# Antibody replacements against an HTH domain-containing protein

Our target is an HTH domain-containing protein from Methanomicrobia.

Target sequence: MDILKKIFGKNSIHLKVILLFYNNNGYFNNITGLANTLNVSHVTVRKVITDLVDAGILREIDIGKSTVIKANENSPYAKALFDFISTVKSIKESKSIEEIIEKRSKETYRRMGYKV

Starting antibody Fv: VH: EVKLHQSGAELVNPGASVKISCKAPGYTFIAESIEWVKQRPGHGLEWIGEIIPEYGVTNYNEKFKDKATFTADTSSNTAYMQLSSLTSDDSAVYYCAKSVNGYWGQGTTVTVSS VL: DIELTQSPSSMYASLGERVTITCKASQDINLFLNWFQQKPGKSPKTLIYHASILKDGVPSRFSGSGSGQDYSLIISSLEFEDMGIYYCLQYYRSPFTFGGGTKLELK

Predicted complex (target, then binder):
């Protein structure tokens, strides 16, 4: 989205990571998969993930052979960030926030958990 | 006013296994965890671990990794915790919760006979 | 593991008093701390999440504050129904850990 690139910088790896988690239902398998998807070095992705985990936007889960990375459902910061992205898409696409979230997930209008 | 519903009390023999269910309706924009918590008299609350049912991903407290096994059935919105090789130390009330911020189940009392 | 130390372990208070319960973390937990109330024979009830956000349906006499390693639960004017045990929980890093609890009794 062009407006987000103008706000945060068009080459922001942090923004690219956040948007990938937004578009992938807040889930990514591991660092290597993320690095390949973004076409950036493993070192670069590790630095960005560390920042986002320390900020509480993402959380890491060690499953033995690898580390799963997901959006942090326990973080009001993560909720606010993803709600902001949904709001920007709503404005750009001339759709309600409900329509944007429903398009991504059938859970958007739920009265339980994350409310918009 | 979402309430998680857990299976009923269990009286079991030492060395046996028990499986506790937790019905947790609804899905959210960000996939939520089901948290499992142990409470023994005089020992407060202990976090056993969590499962993210949408992904089948589990995260165990190291203290419980050889004791507890989490599964989930997303079609029925039900999470399960199996406790194995039961001893008297496993006699407790076990809770589930939908994320750490959400509602709790009513608790399931497990009593391991002597 | 991040250790949470609650103080006091128990206390007596009178109706209408301001009650403060503290929770100290062994390291910075960046506001990822919840407060729970448990009455005898009942499940824990979430009161406050993310250090200061009041859960829907919880009376406004409850509030939370703090940052870094030091957090407090405050009851502005104690009511009879507030008797029970209060727990804090950190969820900044795995494993998630609870405080030892604070038993609140009527004076």
């Amino acid at each position: 989205m062009d407006i987000l690139k103008k706000i945060f910088g068009k080459n922001s790896i942090h923004l690219k990571v956040i948007l990938l988690f937004y578009n992938n239902n807040g889930y990514f398998n591991n660092i290597t998969g993320l690095a390949n998807t973004l076409n950036v070095s493993h070192v670069t992705v590790r630095k960005v993930i560390t920042d986002l985990v320390d900020a509480g936007i993402l959380r890491e889960i060690d499953i033995g052979k690898s580390t799963v990375i997901k959006a942090n459902e326990n973080s009001p910061y993560a909720k606010a960030l993803f709600d902001f992205i949904s709001t920007v898409k709503s404005i750009k696409e001339s759709k309600s926030i409900e329509e944007i979230i429903e398009k991504r997930s059938k859970e958007t209008y739920r009265r339980m958990g994350y409310k918009v | 006013e979402v309430k998680l519903h857990q299976s009923g009390a269990e009286l079991v023999n030492p060395g046996a296994s028990v499986k506790i269910s937790c019905k947790a309706p609804g899905y959210t924009f960000i996939a939520e965890s089901i948290e499992w918590v142990k409470q023994r008299p005089g020992h407060g609350l202990e976090w056993i671990g969590e499962i993210i049912p949408e992904y089948g991903v589990t995260n165990y407290n190291e203290k419980f990794k050889d004791k507890a096994t989490f599964t989930a059935d997303t079609s029925s919105n039900t999470a399960y915790m199996q406790l194995s090789s039961l001893t008297s130390d496993d006699s407790a009330v076990y809770y589930c919760a939908k994320s750490v911020n959400g509602y709790w189940g009513q608790g399931t009392t497990v009593t391991v006979s002597s | 593991d991040i250790e949470l130390t609650q103080s006091p372990s128990s206390m007596y208070a009178s109706l209408g008093e301001r009650v403060t319960i503290t929770c100290k973390a062994s390291q910075d937990i960046n506001l990822f701390l919840n407060w729970f109330q448990q009455k005898p024979g009942k499940s824990p009830k979430t009161l406050i999440y993310h250090a200061s956000i009041l859960k829907d349906g919880v009376p406004s006499r409850f509030s939370g504050s703090g940052s870094g390693q030091d957090y407090s639960l405050i009851i502005s004017s104690l009511e009879f129904e507030d008797m029970g045990i209060y727990y804090c929980l950190q969820y900044y890093r795995s494993p998630f850990t609870f405080g030892g609890g604070t038993k609140l009794e009527l004076k």

Every structure and outcome here is computed, and no affinity is measured.

## Heavy glutamate 54 to glutamine, light tyrosine 91 to serine

We first assess this pair of replacements, numbered sequentially along each chain, and predicted binding is far weaker than for our baseline, the starting antibody. Heavy Glu54 has no stable contact to lose, while light Tyr91 rests against target Asn74. Serine may be too short to reach, but no reliable pose emerges to confirm that.

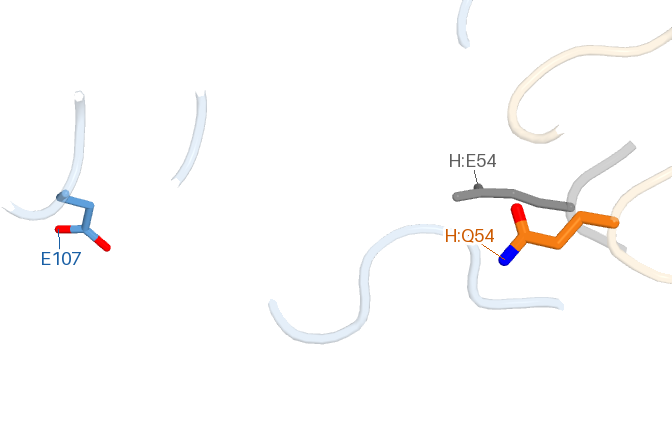
Heavy glutamate 54 to glutamine near target Glu107, with the old side chain gray, the new orange and the target blue. Throughout, dashed lines are the polar contacts of just the one model drawn; the text goes by what most predictions agree on, which may be fewer bonds.

## Heavy isoleucine 30 to phenylalanine, heavy serine 99 to glutamine, light tyrosine 91 to asparagine

Upon these replacements, the complex is predicted to form far more readily. In the first heavy loop, Ile30 touches target Ala71, Glu73 and Phe82. Phe30 gives up Glu73 but adds Tyr22, Asn25, Gly26 and Arg104, so its broad ring plausibly fills this patch better.

The pose shifts, and heavy Phe29 trades target Tyr22, Ile101 and Arg104 for Ala71, Glu73 and Lys79. Heavy Gln99 only grazes target Asn74, while light Asn91 keeps tyrosine's contact with it. We cannot divide the credit, and all three replacements enter the baseline.

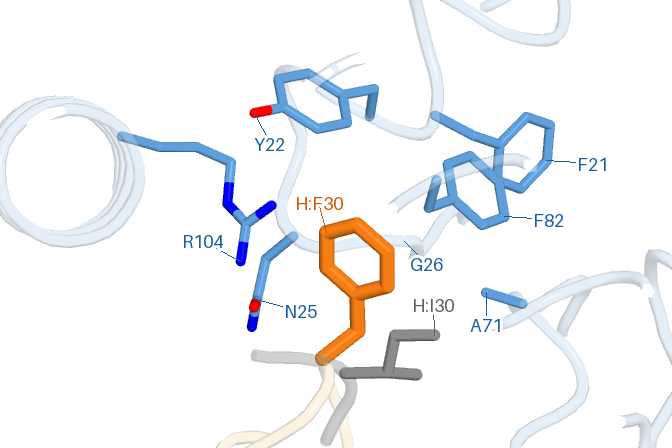
Heavy isoleucine 30 to phenylalanine among target Tyr22, Ala71, Phe82 and Arg104.

## Heavy phenylalanine 29 to alanine, heavy alanine 31 to lysine

The predicted effect here, judged against the baseline, is a large reduction in binding. Heavy Ala29 keeps none of the ring's contacts. Heavy Ala31 hydrogen-bonds through its backbone to target Asn25 and Lys70, whereas Lys31 merely brushes Asn25 and Gly26. Heavy Phe30 also loses contacts, suggesting that the loop binds as a unit.

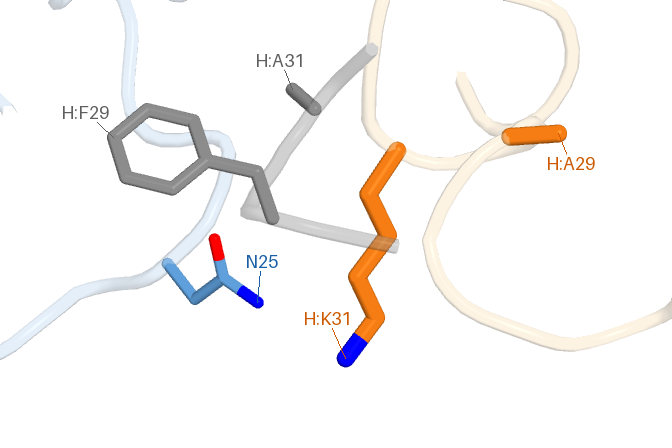
Heavy phenylalanine 29 to alanine and alanine 31 to lysine, with target Asn25.

## Heavy phenylalanine 29 to isoleucine, heavy serine 33 to valine

This design is expected to engage the target far less strongly than the baseline, and it finds no convincing pose. Heavy Ser33 hydrogen-bonds to target Arg59, which valine's side chain cannot do. Isoleucine may also cover less surface than heavy Phe29.

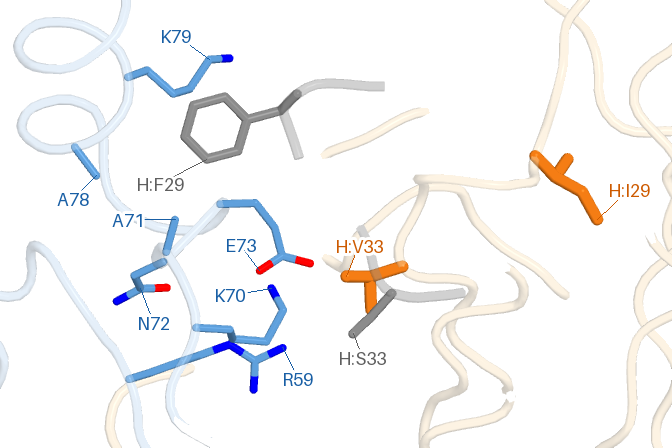
Heavy phenylalanine 29 to isoleucine and serine 33 to valine, with target Arg59, Glu73 and Lys79.

## Heavy phenylalanine 29 to tyrosine, light phenylalanine 32 to histidine, light isoleucine 53 to leucine

The antibody with these replacements falls far behind the baseline in predicted binding. Light Phe32 lies against target Gly56, Asn74 and Ser75, and light Ile53 against Pro76. The changes look conservative, yet both rings become more polar. Without a dependable pose, the cause stays open.

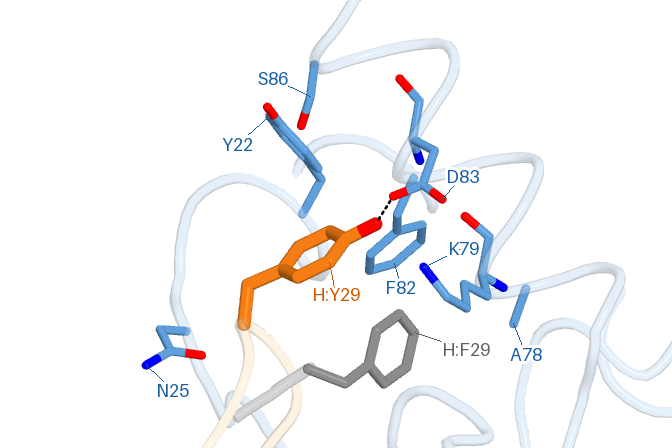
Heavy phenylalanine 29 to tyrosine near target Lys79 and Phe82.

## Heavy phenylalanine 30 to tyrosine, heavy tyrosine 55 to isoleucine, light phenylalanine 96 to tyrosine

For this trio, the computed verdict is much weaker binding. The pose shifts, and heavy Tyr30 bonds to the backbone of target Lys79 but leaves Tyr22, Asn25, Gly26 and Arg104. Heavy Tyr55 offers a hydrogen bond to target Asn25 and packing against Tyr27 and Met112; Ile55 meets only Phe28. Light Tyr96 gains a hydrogen bond to target Arg59, but the new bonds apparently cannot repay the losses.

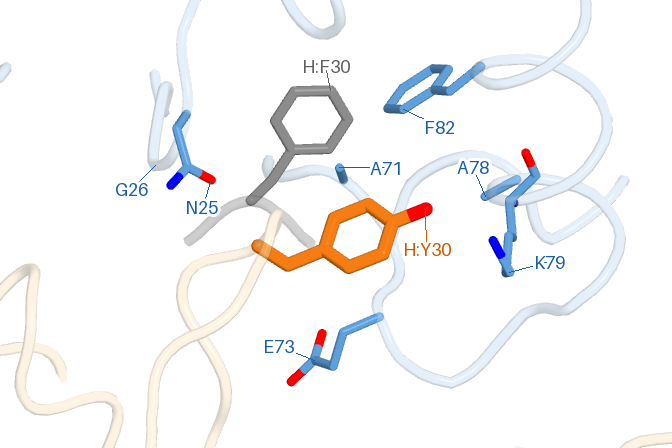
Heavy phenylalanine 30 to tyrosine near target Ala71, Lys79 and Phe82.

## Heavy phenylalanine 30 to valine, heavy glutamate 50 to aspartate, heavy valine 100 to histidine

Next we assess these three replacements, and modelled binding is far below the baseline's, with no credible pose. Valine probably underfills heavy Phe30's patch. Aspartate keeps heavy Glu50's charge but may not reach its salt-bridge partner, target Arg59. Histidine adds bulk where heavy Val100 meets target Glu73.

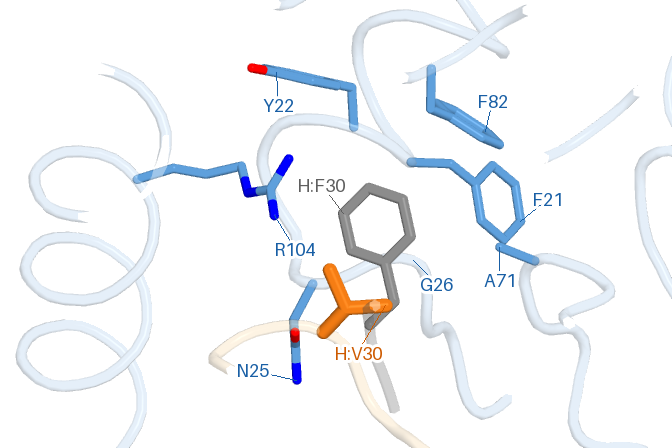
Heavy phenylalanine 30 to valine among target Tyr22, Phe82 and Arg104.

## Heavy phenylalanines 29 and 30 to leucine, heavy tyrosine 55 to proline

With these changes, the complex is predicted to form far less readily, and its arrangement is uncertain. Three contacting rings disappear together. Leucine stays hydrophobic but lacks a flat face, while proline cannot supply heavy Tyr55's hydrogen bond and may bend the second heavy loop.

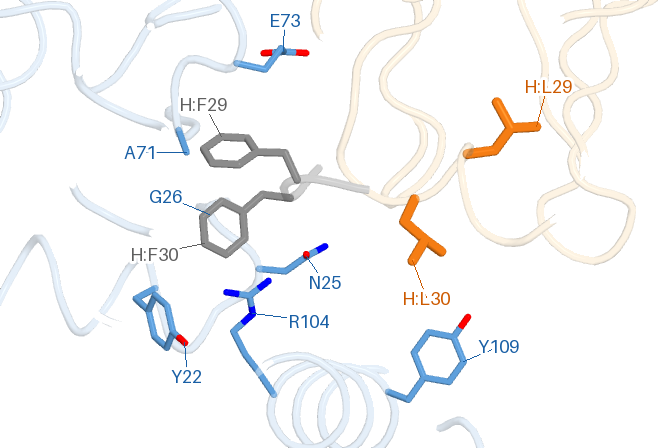
Heavy phenylalanines 29 and 30 to leucine near target Tyr22, Ala71 and Arg104.

## Heavy glutamate 50 to leucine, light phenylalanine 32 to tyrosine

The computed effect of this pair is a steep drop in binding from the baseline. Leucine cannot form heavy Glu50's salt bridge with target Arg59, and light Tyr32 adds a hydroxyl that may not fit near target Gly56. No trustworthy pose tells us which matters.

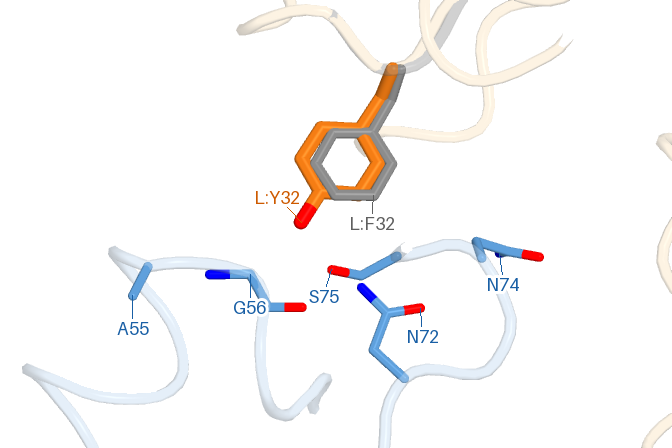
Light phenylalanine 32 to tyrosine beside target Gly56, Asn74 and Ser75.

## Light phenylalanine 32 to leucine, light histidine 50 to arginine

This design is predicted to hold the target far less strongly, and it settles into no clear pose. In the baseline, light Phe32 and His50 cover target Asn74 through Pro76. Flexible side chains may fit that stretch less well than rings.

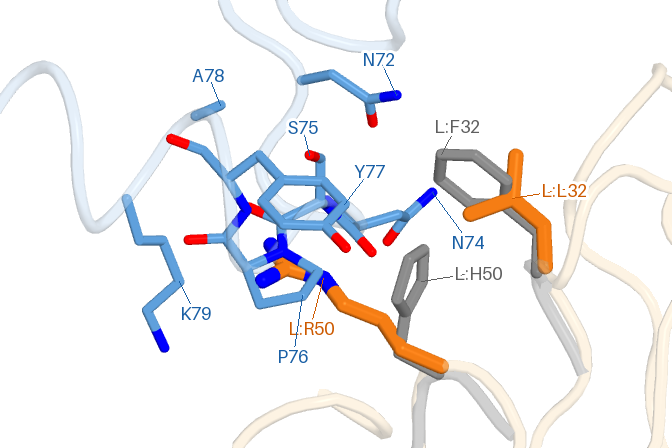
Light phenylalanine 32 to leucine and histidine 50 to arginine along target Asn74, Ser75 and Pro76.

## Light leucine 31 to asparagine, light serine 52 to threonine, light asparagine 91 to tyrosine

The resulting antibody badly underperforms the baseline in predicted binding and has no reliable pose. Light Leu31 and Ser52 make no lasting target contact, and light Tyr91 packs against target Asn74 in the starting antibody. Tyrosine might suit the shifted pose less well, but the contacts do not explain this result.

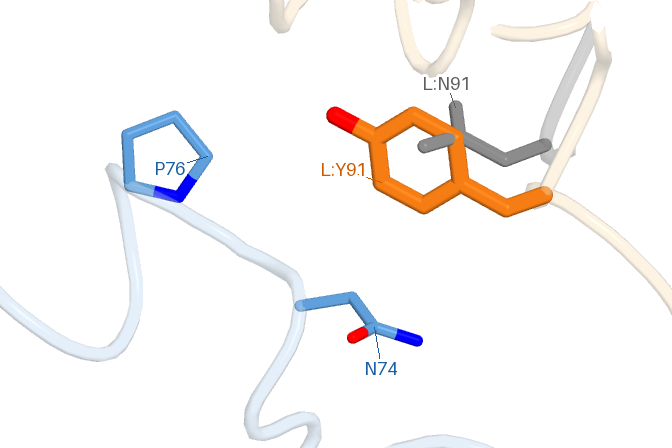
Light asparagine 91 to tyrosine beside target Asn74 and Pro76.

## Heavy glutamate 50 to tyrosine, light histidine 50 to asparagine, light phenylalanine 96 to valine

Here the prediction is greatly weakened binding, without a convincing pose. Heavy Tyr50 lacks the charge to pair with target Arg59, and light Asn50 loses the ring that meets target Pro76. Light Phe96 only skims the target, so its replacement is harder to interpret.

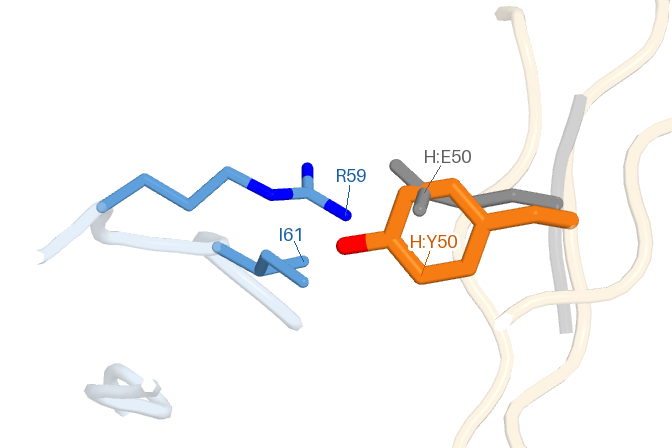
Heavy glutamate 50 to tyrosine near target Arg59 and Ile61.

## Heavy glutamine 99 to serine, light leucine 31 to asparagine

When we assess this pair, predicted binding is stronger than the baseline's. In the third heavy loop, Gln99 scarcely reaches target Asn74, whereas the restored Ser99 hydrogen-bonds to it. At the start, serine only grazes Asn74, so the bond may depend on the shifted pose. Light position 31 has no stable contact either way. Serine is the likelier contributor, though it is not tested alone, and both replacements join the baseline.

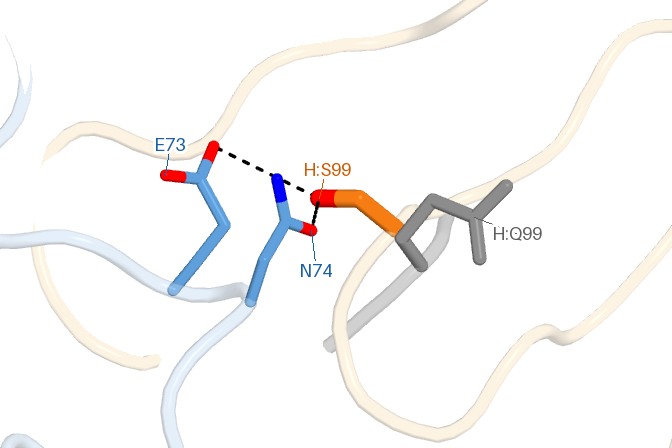
Heavy glutamine 99 to serine beside target Glu73 and Asn74.

## Heavy serine 33 to tyrosine, heavy isoleucine 52 to methionine

Upon these replacements, the modelled complex forms far less readily, with no dependable pose. Tyrosine keeps a hydroxyl but probably misplaces it for heavy Ser33's bond to target Arg59. Methionine may also disturb heavy Ile52's packing against target Lys70.

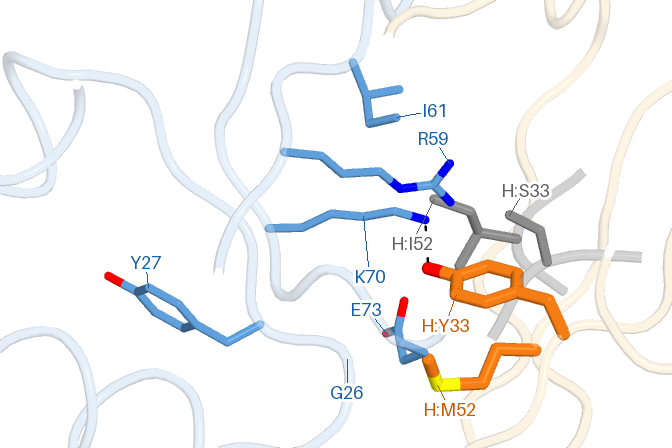
Heavy serine 33 to tyrosine and isoleucine 52 to methionine near target Arg59, Lys70 and Glu73.

## Heavy phenylalanine 30 to glutamine, heavy alanine 31 to tyrosine, light histidine 50 to valine

Against the baseline, the expected effect is a large loss of binding, and no pose is credible. Glutamine puts a polar group in heavy Phe30's patch, and tyrosine may crowd the spot where heavy Ala31 meets target Asn25 and Tyr27. Valine removes light His50's ring from target Pro76.

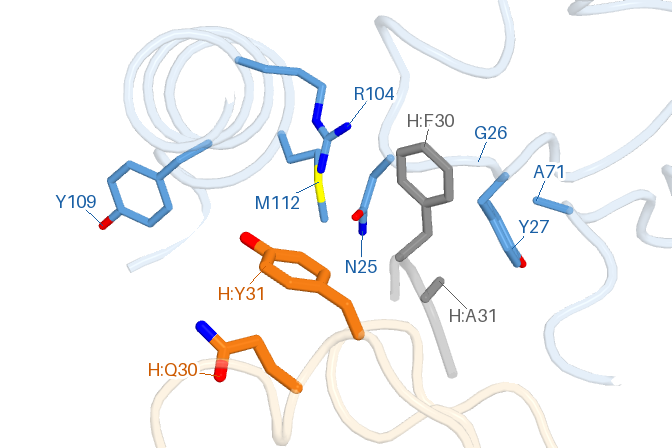
Heavy phenylalanine 30 to glutamine and alanine 31 to tyrosine near target Asn25, Tyr27 and Arg104.

## What this target wants

Our best design carries heavy isoleucine 30 to phenylalanine, light leucine 31 to asparagine and light tyrosine 91 to asparagine. Its modelled interface is confident, and its predicted binding far exceeds the starting antibody's.

Final sequence: VH: EVKLHQSGAELVNPGASVKISCKAPGYTFFAESIEWVKQRPGHGLEWIGEIIPEYGVTNYNEKFKDKATFTADTSSNTAYMQLSSLTSDDSAVYYCAKSVNGYWGQGTTVTVSS VL: DIELTQSPSSMYASLGERVTITCKASQDINNFLNWFQQKPGKSPKTLIYHASILKDGVPSRFSGSGSGQDYSLIISSLEFEDMGIYYCLQNYRSPFTFGGGTKLELK

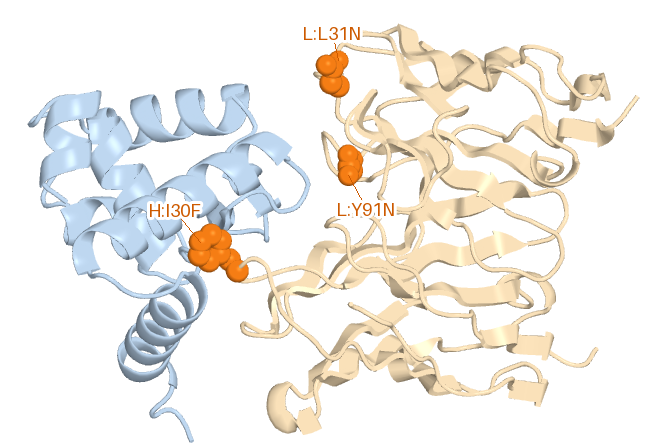
The whole final complex, target pale blue and antibody pale orange, with side chains that differ from the start as orange spheres.

The predictions favor phenylalanines at heavy 29 and 30, both against target Phe82, with Phe30 spreading to Tyr22 and Arg104. They favor small heavy Ala31, whose backbone bonds to target Asn25 and Lys70, and aromatic heavy Tyr55 against Tyr27. Target Arg59 pairs with acidic heavy Glu50 and the hydroxyl of heavy Ser33. Target Asn74 takes compact, polar heavy Ser99 and light Asn91, while the rings of light Phe32 and His50 cover the stretch through Pro76.

The predictions disfavor removing those rings, adding hydroxyls to the contacting phenylalanines, enlarging heavy 31 or 33, and shortening or neutralizing heavy Glu50. Because every design changes several residues, each preference remains an inference.